# Designing a Minibinder Against a Bacteroidota Cysteine Methyltransferase

The target is a cysteine methyltransferase from Bacteroidota, and the sequence used here may be one domain of it. The binder is a minibinder, a small helical protein of 79 residues.

Target: MKKTTHKTTPLKSVTPSGKRDESFFEAVYDIVRQIPKGRVTSYGAIAAALGAKSSSRMVGWAMNNAHVLKNVPAHRVVNRNGLLTGKMHFAYPEQMQELLEKEGITIKEDQVQDFSKRFWDPLQELGL

Starting design: QTAFEAGMEMDDLLEENGVDEDAILPIQVQVVKKLAAGEDPEKTGRELAEKAGLDKKAIKKFIKLYKKYVKLKEKEAAQ

Co-folded model of the target and the binder:
Amino acid sequence: MKKTTHKTTPLKSVTPSGKRDESFFEAVYDIVRQIPKGRVTSYGAIAAALGAKSSSRMVGWAMNNAHVLKNVPAHRVVNRNGLLTGKMHFAYPEQMQELLEKEGITIKEDQVQDFSKRFWDPLQELGL
Amino acid sequence: QTAFEAGMEMDDLLEENGVDEDAILPIQVQVVKKLAAGEDPEKTGRELAEKAGLDKKAIKKFIKLYKKYVKLKEKEAAQ
């Protein structure tokens, strides 16, 4: 993804109590949309960026719906060890690896190689 | 109560029982696919809880929370 500046016209007057839980799932998807091509992040890193009441397991639940959403590169989200734990959500399990390989990422035994090089930490990268 | 809040209760239960997050993520994927295929939430919730290694008491509590979560997600998706 190029340096696309997100329009920062927030949902004006979004009330925290009225949309907090929809806001969590949408916040997960918004982070995932910002993962650059050729980079990956983890469920735990997304959870950390979103704050104290989230966890990698909750991000996992959100990602289980990601495959029906437009412009959510779900293939760029892996577990904390770089494993492709979400591959069964794709049209066929090998598709996740194929998408990552097209972006220049080497996968061996369902694991991202050179994971530290490929890792994109949304907390650091987005200034959250 | 929202789906997110029910999900957090499920997550708290898994955390309290020492469930490893790397072990549970593939199970979550399998369970969601079975739900999408129309399988009963009580059955899929039991499968997740059993594969997560919860004891009998925690399985019962988890299934109750899981069924609530599924119902809330369906309600929120219908809007």

Every structure described here is a computer model, and every verdict on binding is a prediction drawn from such a model, not a laboratory measurement.

The starting design does not sit in any one place that the modelling can vouch for. Its helices are predicted, but its placement on the target is too uncertain for individual contacts to be read. Each design below changes one binder residue in the reference, which is the best design so far. At first, that is the starting design.

## V19Y

V19 lies in the binder's loop between helix 1 and helix 2. The mutation swaps a small greasy side chain for a large aromatic one with a hydroxyl. With no trustworthy placement for the reference, V19 has no contacts to report.

The calculation disfavors Y19, and the reference stays as it was. The new design has no dependable placement either, so the contacts cannot say why.

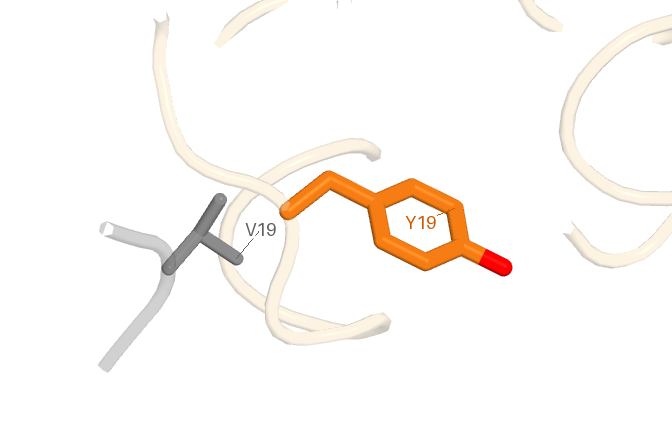
V19Y, with the old side chain in gray and the new one in orange; no target residue, which would be blue, is close enough to be drawn. In every panel, a dashed line is a polar contact in that particular model; the description keeps to bonds found in a majority of the models.

## Q28I

Q28 is in helix 2 of the binder. Glutamine can hydrogen-bond through its side chain, while isoleucine offers only a branched greasy surface. Again, the reference gives no reliable contacts for this position.

This mutation is also disfavored, and the starting design remains the reference. No dependable contacts appear with I28. One possible reason is the lost hydrogen-bonding ability, if the side chain faces polar groups on the target.

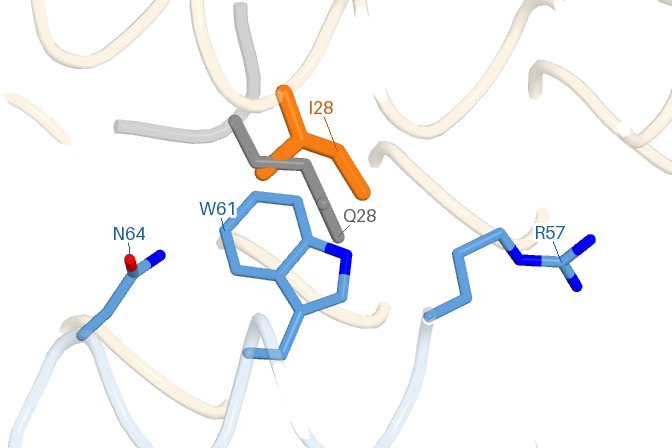
Q28I in close-up, with target residues R57, W61 and N64.

## D11N

D11 is in helix 1 of the binder. Asparagine keeps nearly the same size and shape but removes the negative charge, so this mutation is close to a pure test of charge. What D11 touches in the reference is still unknown.

N11 ranks worse in the calculation and is not carried forward. The placement remains uncertain. The loss may reflect the missing charge, since the target has positively charged arginines that an acid could pair with.

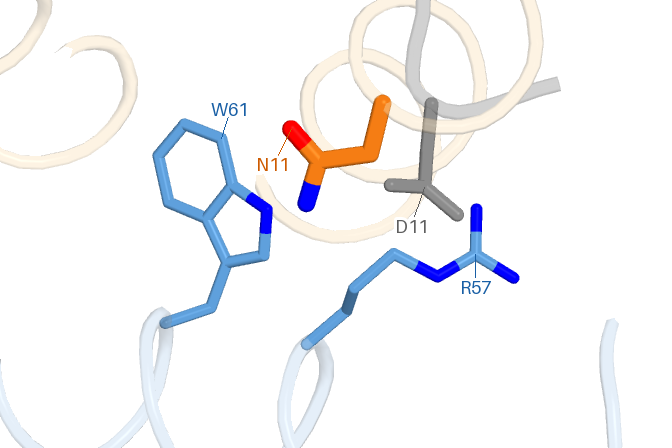
D11N, with the old binder laid onto the new pose, beside target residues R57 and W61.

## D11Q

The same binder position now receives glutamine, which is also uncharged but longer than asparagine. The reference is still the starting design, so D11 has no established contacts to compare.

The extra length does not rescue the position: Q11 is disfavored too, and the reference is unchanged. With no reliable pose, any reason is tentative, but both neutral replacements fit the idea that a negative charge is useful here.

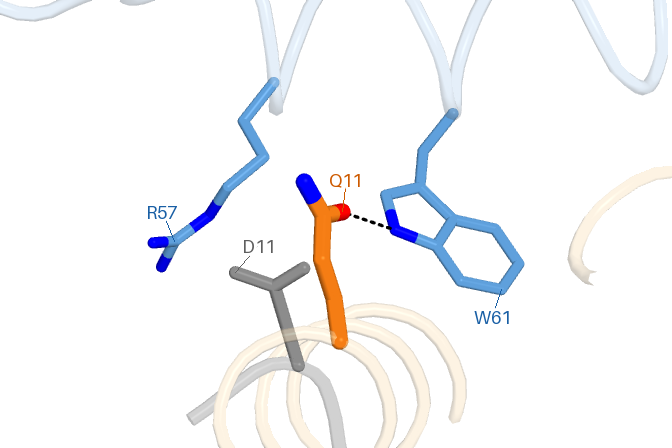
D11Q, with the old binder laid onto the new pose, beside target residues R57 and W61.

## K73M

K73 is in helix 4, near the binder's C-terminal end. The mutation replaces a long, positively charged side chain with a long, greasy, flexible one. K73 has no readable contacts beforehand.

The calculation strongly favors M73, and this design becomes the new reference. The methionine now rests against the target's P16. Trading charge for a greasy surface plausibly suits a proline, though one such contact seems a thin explanation for so large a gain.

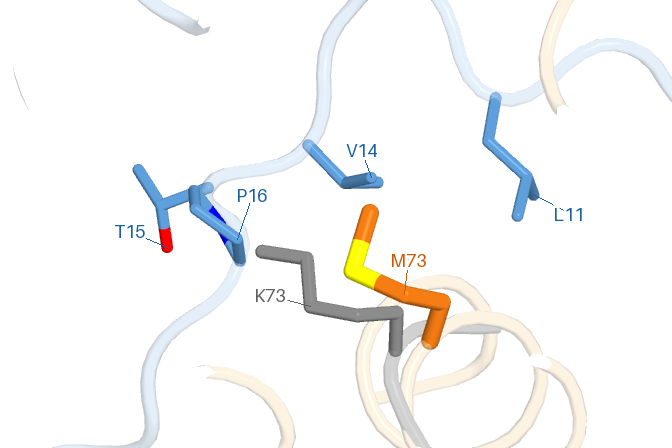
K73M, with the old binder laid onto the new pose, near target residues L11, V14, T15 and P16.

## Q30L

Q30 is in helix 2 of the binder. In the reference, which now carries M73, it makes only glancing contact with the target's M88. Leucine is similar in bulk but greasy, and it gives up the polar amide.

L30 is favored by the calculation, a plain improvement, so the reference now carries both K73M and Q30L. Yet the leucine has no lasting contact with the target, and the binder's Q28 loses a hydrogen bond to N64. The visible contacts do not explain the gain.

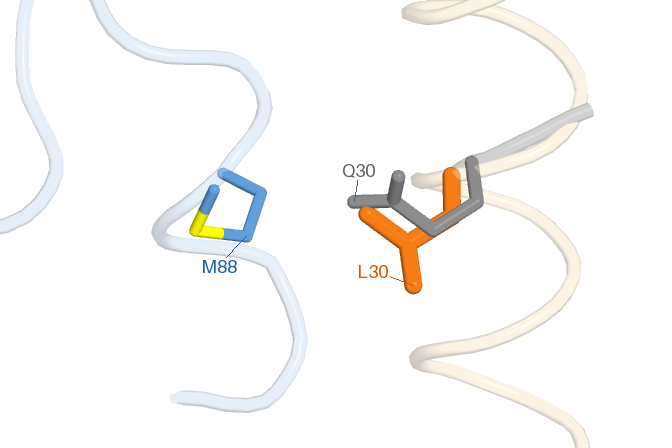
Q30L in close-up, with target residue M88.

## F4Y

F4 is near the start of helix 1. In the reference, its ring nestles among the target's D21, F24, F25, M58 and W61, a largely greasy and aromatic group. Tyrosine keeps the ring and adds a hydroxyl.

That small addition is strongly disfavored, and F4 stays. Y4 still meets D21, F25 and W61 but loses F24 and M58, while the binder's Q28 gains a hydrogen bond to N64. The polar hydroxyl is probably a poor fit for such greasy surroundings.

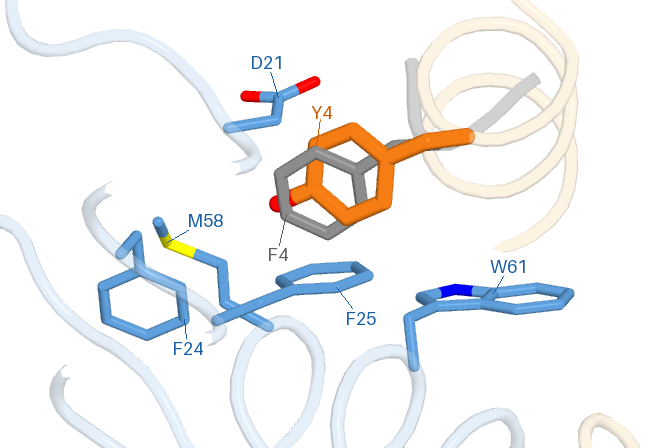
F4Y in close-up, with target residues D21, F24, F25, M58 and W61.

## M10F

M10, also in helix 1 of the binder, lies against the target's W61. Phenylalanine is greasy too, but its ring is stiffer and bulkier than methionine's flexible chain.

The calculation marks F10 down heavily, and the reference keeps its methionine. F10 still touches W61, but the binder's M8 no longer does. Perhaps the rigid ring takes up space that two flexible methionines had shared.

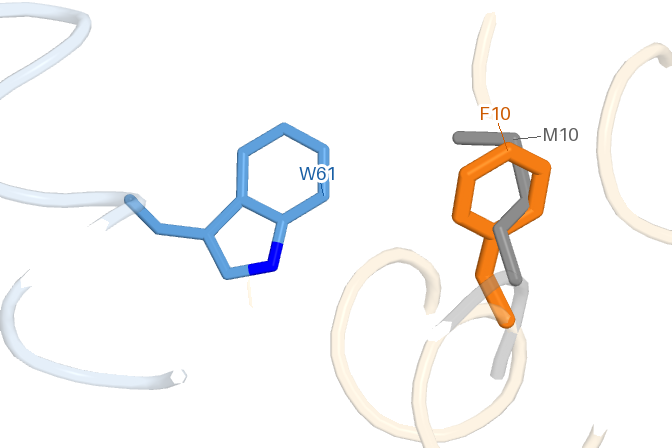
M10F in close-up, with target residue W61.

## V29K

V29 is in helix 2 of the binder and packs against the target's M88 and H89. Lysine is much longer and carries a positive charge.

K29 is strongly disfavored, and the reference is unchanged. The modelled complex no longer has a dependable placement, so the valine's contacts cannot be counted on. A charged chain is likely a poor replacement for a small greasy one against M88.

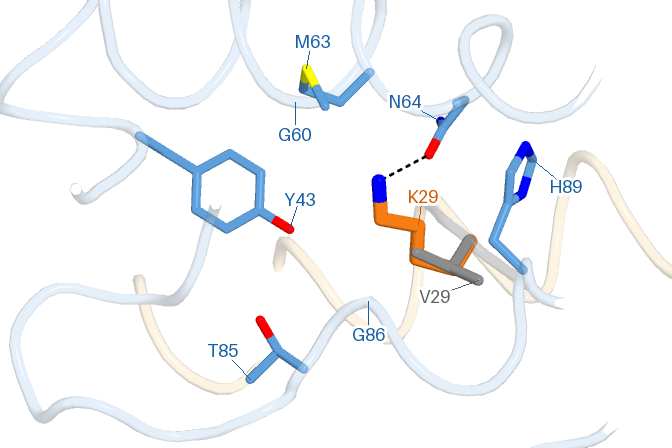
V29K in close-up, with target residues Y43, G60, M63, N64, T85, G86 and H89.

## L35Y

L35 is toward the end of helix 2 and has no lasting contact with the target. Tyrosine is larger, aromatic and partly polar.

Here the calculation sees practically no difference, and the reference stays in place. Y35 finds no steady partner on the target either. The binder's M10 loses its contact with W61, but that is not matched by a clear change in rank.

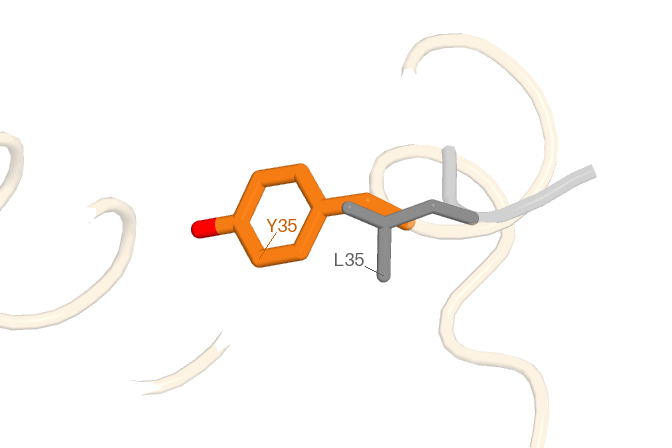
L35Y in close-up; no target residue is close enough to be drawn.

## Q28M

Position 28 in helix 2 returns, this time with a defined pose. The side chain of Q28 hydrogen-bonds to the backbone of the target's R57 and W61, and it also packs against G60 and W61. Methionine is of similar length but cannot make those hydrogen bonds.

M28 is strongly disfavored, and the glutamine is kept. The dependable placement disappears as well. The likeliest reason is the loss of hydrogen bonding, which would also fit the earlier result with isoleucine.

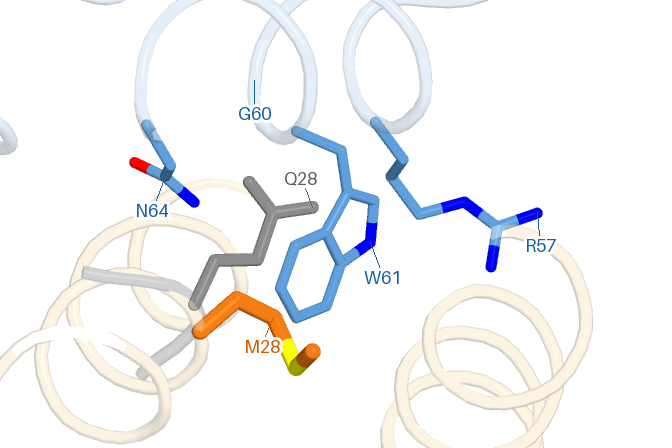
Q28M, with the variant laid onto the earlier design's pose, beside target residues R57, G60, W61 and N64.

## F4Q

This design puts glutamine at position 4 in helix 1, where F4 packs against the target's D21, F24, F25, M58 and W61. The aromatic ring gives way to a flexible polar chain.

The verdict is far worse than the reference, which keeps F4. With Q4, the binder has no placement the model can trust. A polar amide is a weak substitute for a greasy ring among aromatic residues.

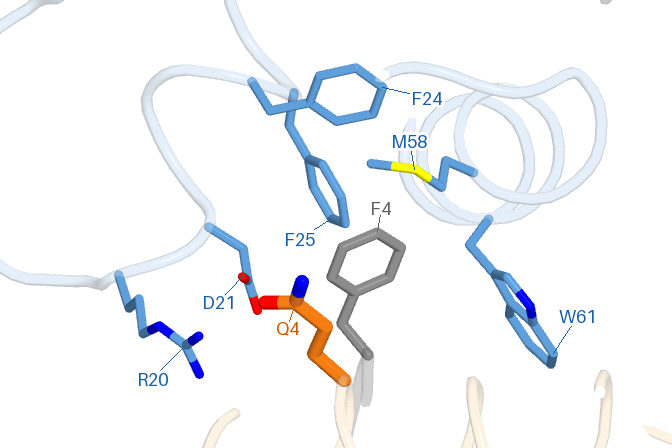
F4Q, with the variant laid onto the earlier design's pose, beside target residues R20, D21, F24, F25, M58 and W61.

## D12I

D12, in helix 1 of the binder, forms a salt bridge with the target's R57. Isoleucine is greasy and uncharged, so it cannot form one.

I12 falls far behind in the calculation, and D12 remains in the reference. The new side chain has no lasting contact with the target. Losing a negative charge opposite an arginine is a reasonable explanation.

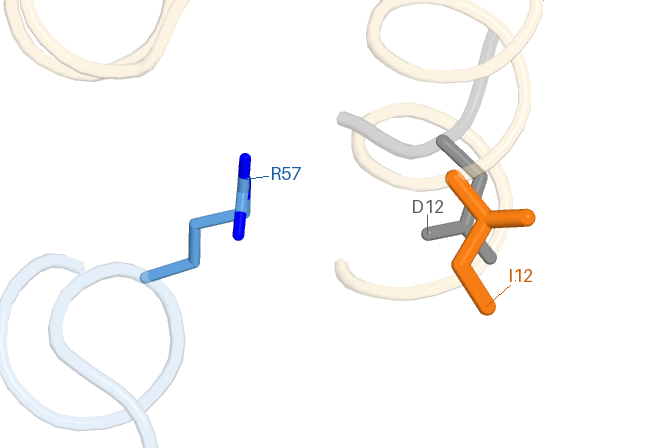
D12I in close-up, with target residue R57.

## E5W

E5 is next to F4 in helix 1 but has no steady contact with the target. Tryptophan replaces its negative charge with the largest aromatic side chain.

The result is a near tie, neither favored nor disfavored, so the reference is retained. W5 only grazes the target's M58. Its large surface apparently finds too little to rest on to matter.

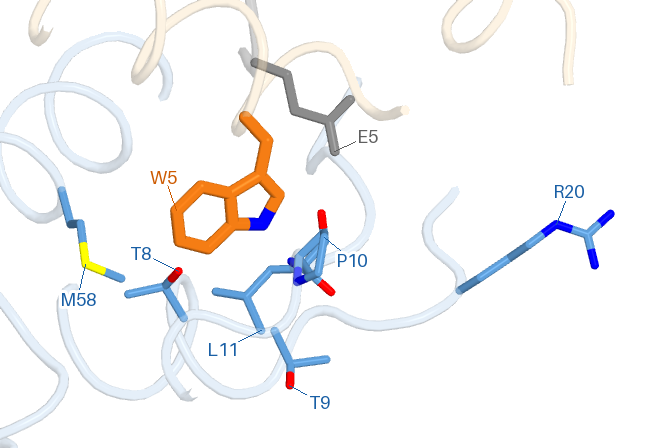
E5W in close-up, with target residues T8, T9, P10, L11, R20 and M58.

## E15P

E15, further along helix 1, forms a salt bridge with the target's R57. Proline removes the charge and also restricts the backbone, which usually disturbs a helix.

P15 is strongly disfavored, and E15 stays. The new residue has only a faint contact with R57. The binder's D11 picks up a salt bridge to that arginine, but Q28 loses its hydrogen bond to the backbone of W61, and V32 loses its packing on W61. Both the lost charge and a disturbed helix could contribute, and this design cannot separate them.

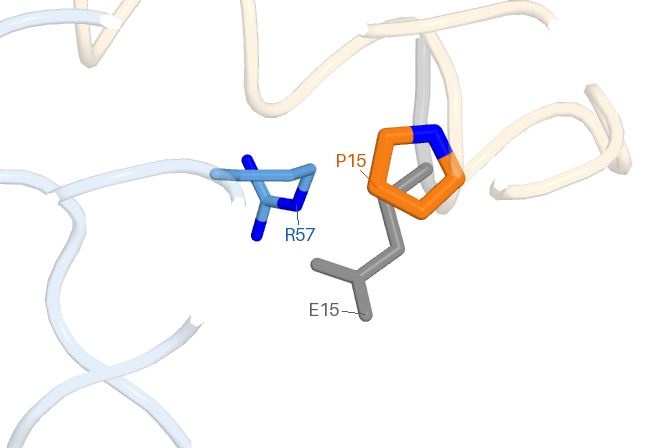
E15P, with the old binder laid onto the new pose, beside target residue R57.

## E76F

E76 is in helix 4, close to the binder's C-terminus, and has no steady contact with the target. The mutation exchanges a negative charge for a greasy aromatic ring.

F76 gains a contact, packing on the target's V14, yet the calculation strongly disfavors it. The reference does not change. The contacts do not explain this result: a new greasy touch is evidently not enough to guarantee a better prediction.

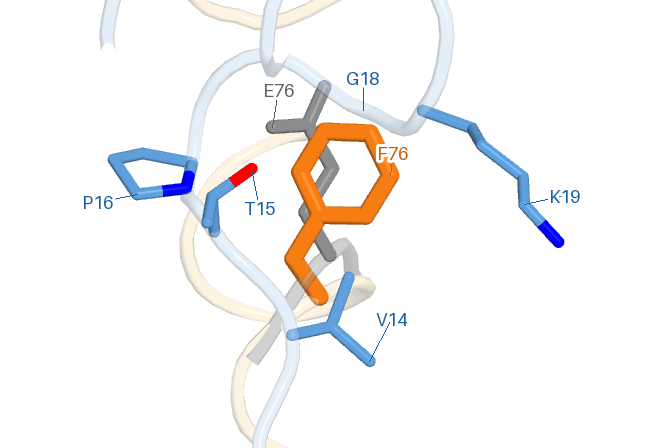
E76F in close-up, with target residues V14, T15, P16, G18 and K19.

## D20P

D20 is in the loop just before helix 2 and has no steady contact with the target. Proline removes its charge and limits how the backbone can bend.

This mutation is predicted to be far worse, so D20 is kept. P20 touches nothing lastingly, but changes appear elsewhere in the binder: M10 loses W61, E21 loses its salt bridge with R80, and Q28 gains a hydrogen bond to N64. The stiff proline may shift the neighboring helices slightly.

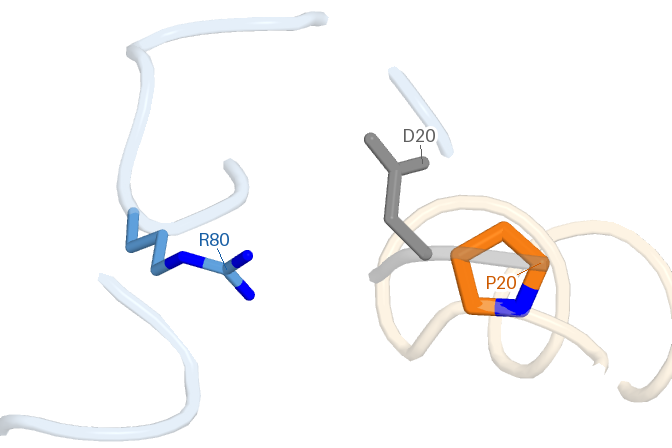
D20P in close-up, with target residue R80.

## F4T

Position 4 now receives threonine, which is small and carries a hydroxyl. The reference F4 still packs against the target's D21, F24, F25, M58 and W61.

T4 is another strongly disfavored replacement, and the phenylalanine remains. Only the contact with W61 survives. Elsewhere in the binder, E15 packs on R57, while E21 gains a salt bridge with R57 but loses its hydrogen bond to S56 and its salt bridge with R80. Threonine is probably too small and too polar to fill the space of the ring.

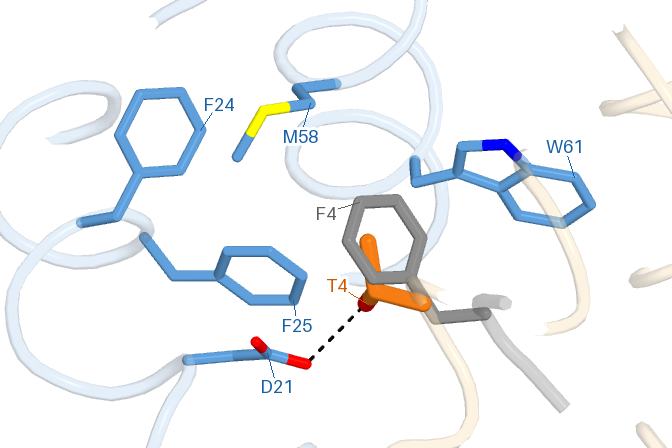
F4T in close-up, with target residues D21, F24, F25, M58 and W61.

## D22A

D22, near the start of helix 2, hydrogen-bonds to the target's N79 and forms a salt bridge with R80. Alanine has a tiny side chain that can do neither.

A22 is strongly disfavored, leaving the reference as it was. The dependable placement is lost too. Removing the charge that pairs with R80, along with the hydrogen bond, plausibly accounts for it.

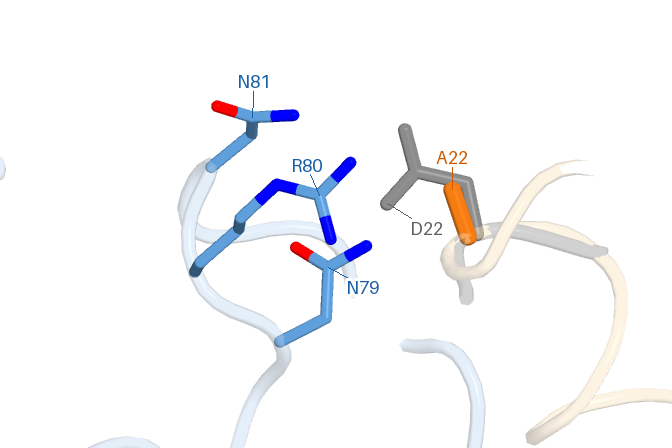
D22A, with the variant laid onto the earlier design's pose, beside target residues N79, R80 and N81.

## The final design

The best design is the starting sequence with K73M and Q30L. It is predicted to be far better than the start, and its modelled placement is now confident.

Final design: QTAFEAGMEMDDLLEENGVDEDAILPIQVLVVKKLAAGEDPEKTGRELAEKAGLDKKAIKKFIKLYKKYVKLMEKEAAQ

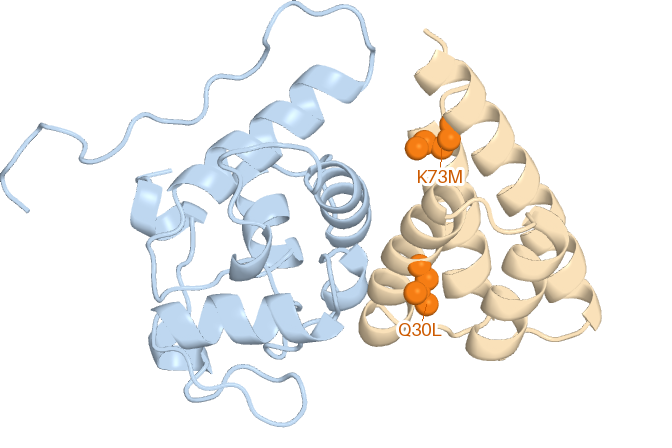
The whole final complex, with the target in pale blue, the binder in pale orange and the side chains that differ from the start as orange spheres.

## What this target wants from a binder

The predictions favor a binder whose first two helices gather around the target's W61, with acids reaching the arginines on either side. At position 4 they favor a plain phenylalanine: tyrosine, glutamine and threonine all fare far worse in its place. Nearby, M10 does better than phenylalanine against W61, so more aromatic bulk is not automatically an advantage.

Negative charge is the second theme. D12 and E15 pair with R57, and D22 pairs with R80; replacing any of them is strongly disfavored, though proline at 15 also changes the backbone. At position 11, both neutral replacements rank worse, which hints that the acid matters there too. E21 also reaches R80 in the final model, but no design changes it directly.

In helix 2, position 28 calls for a side chain that can hydrogen-bond to the target's backbone, as glutamine does; isoleucine and methionine are both disfavored. Position 29 prefers a small greasy residue beside M88 and H89 to a charged lysine.

The two gains are harder to turn into rules. M73 touches P16 when it first appears, but that contact is not part of the final confident interface, and L30 has no steady target contact at all. Greasy residues are favored at both positions, for reasons the contacts leave open.

Finally, the predictions advise against proline at 15 or 20, and against assuming that any added greasy contact helps, as phenylalanine at 76 shows. Positions 5 and 35 look tolerant of the one large aromatic tried at each, which makes them less promising places to seek improvement by that route.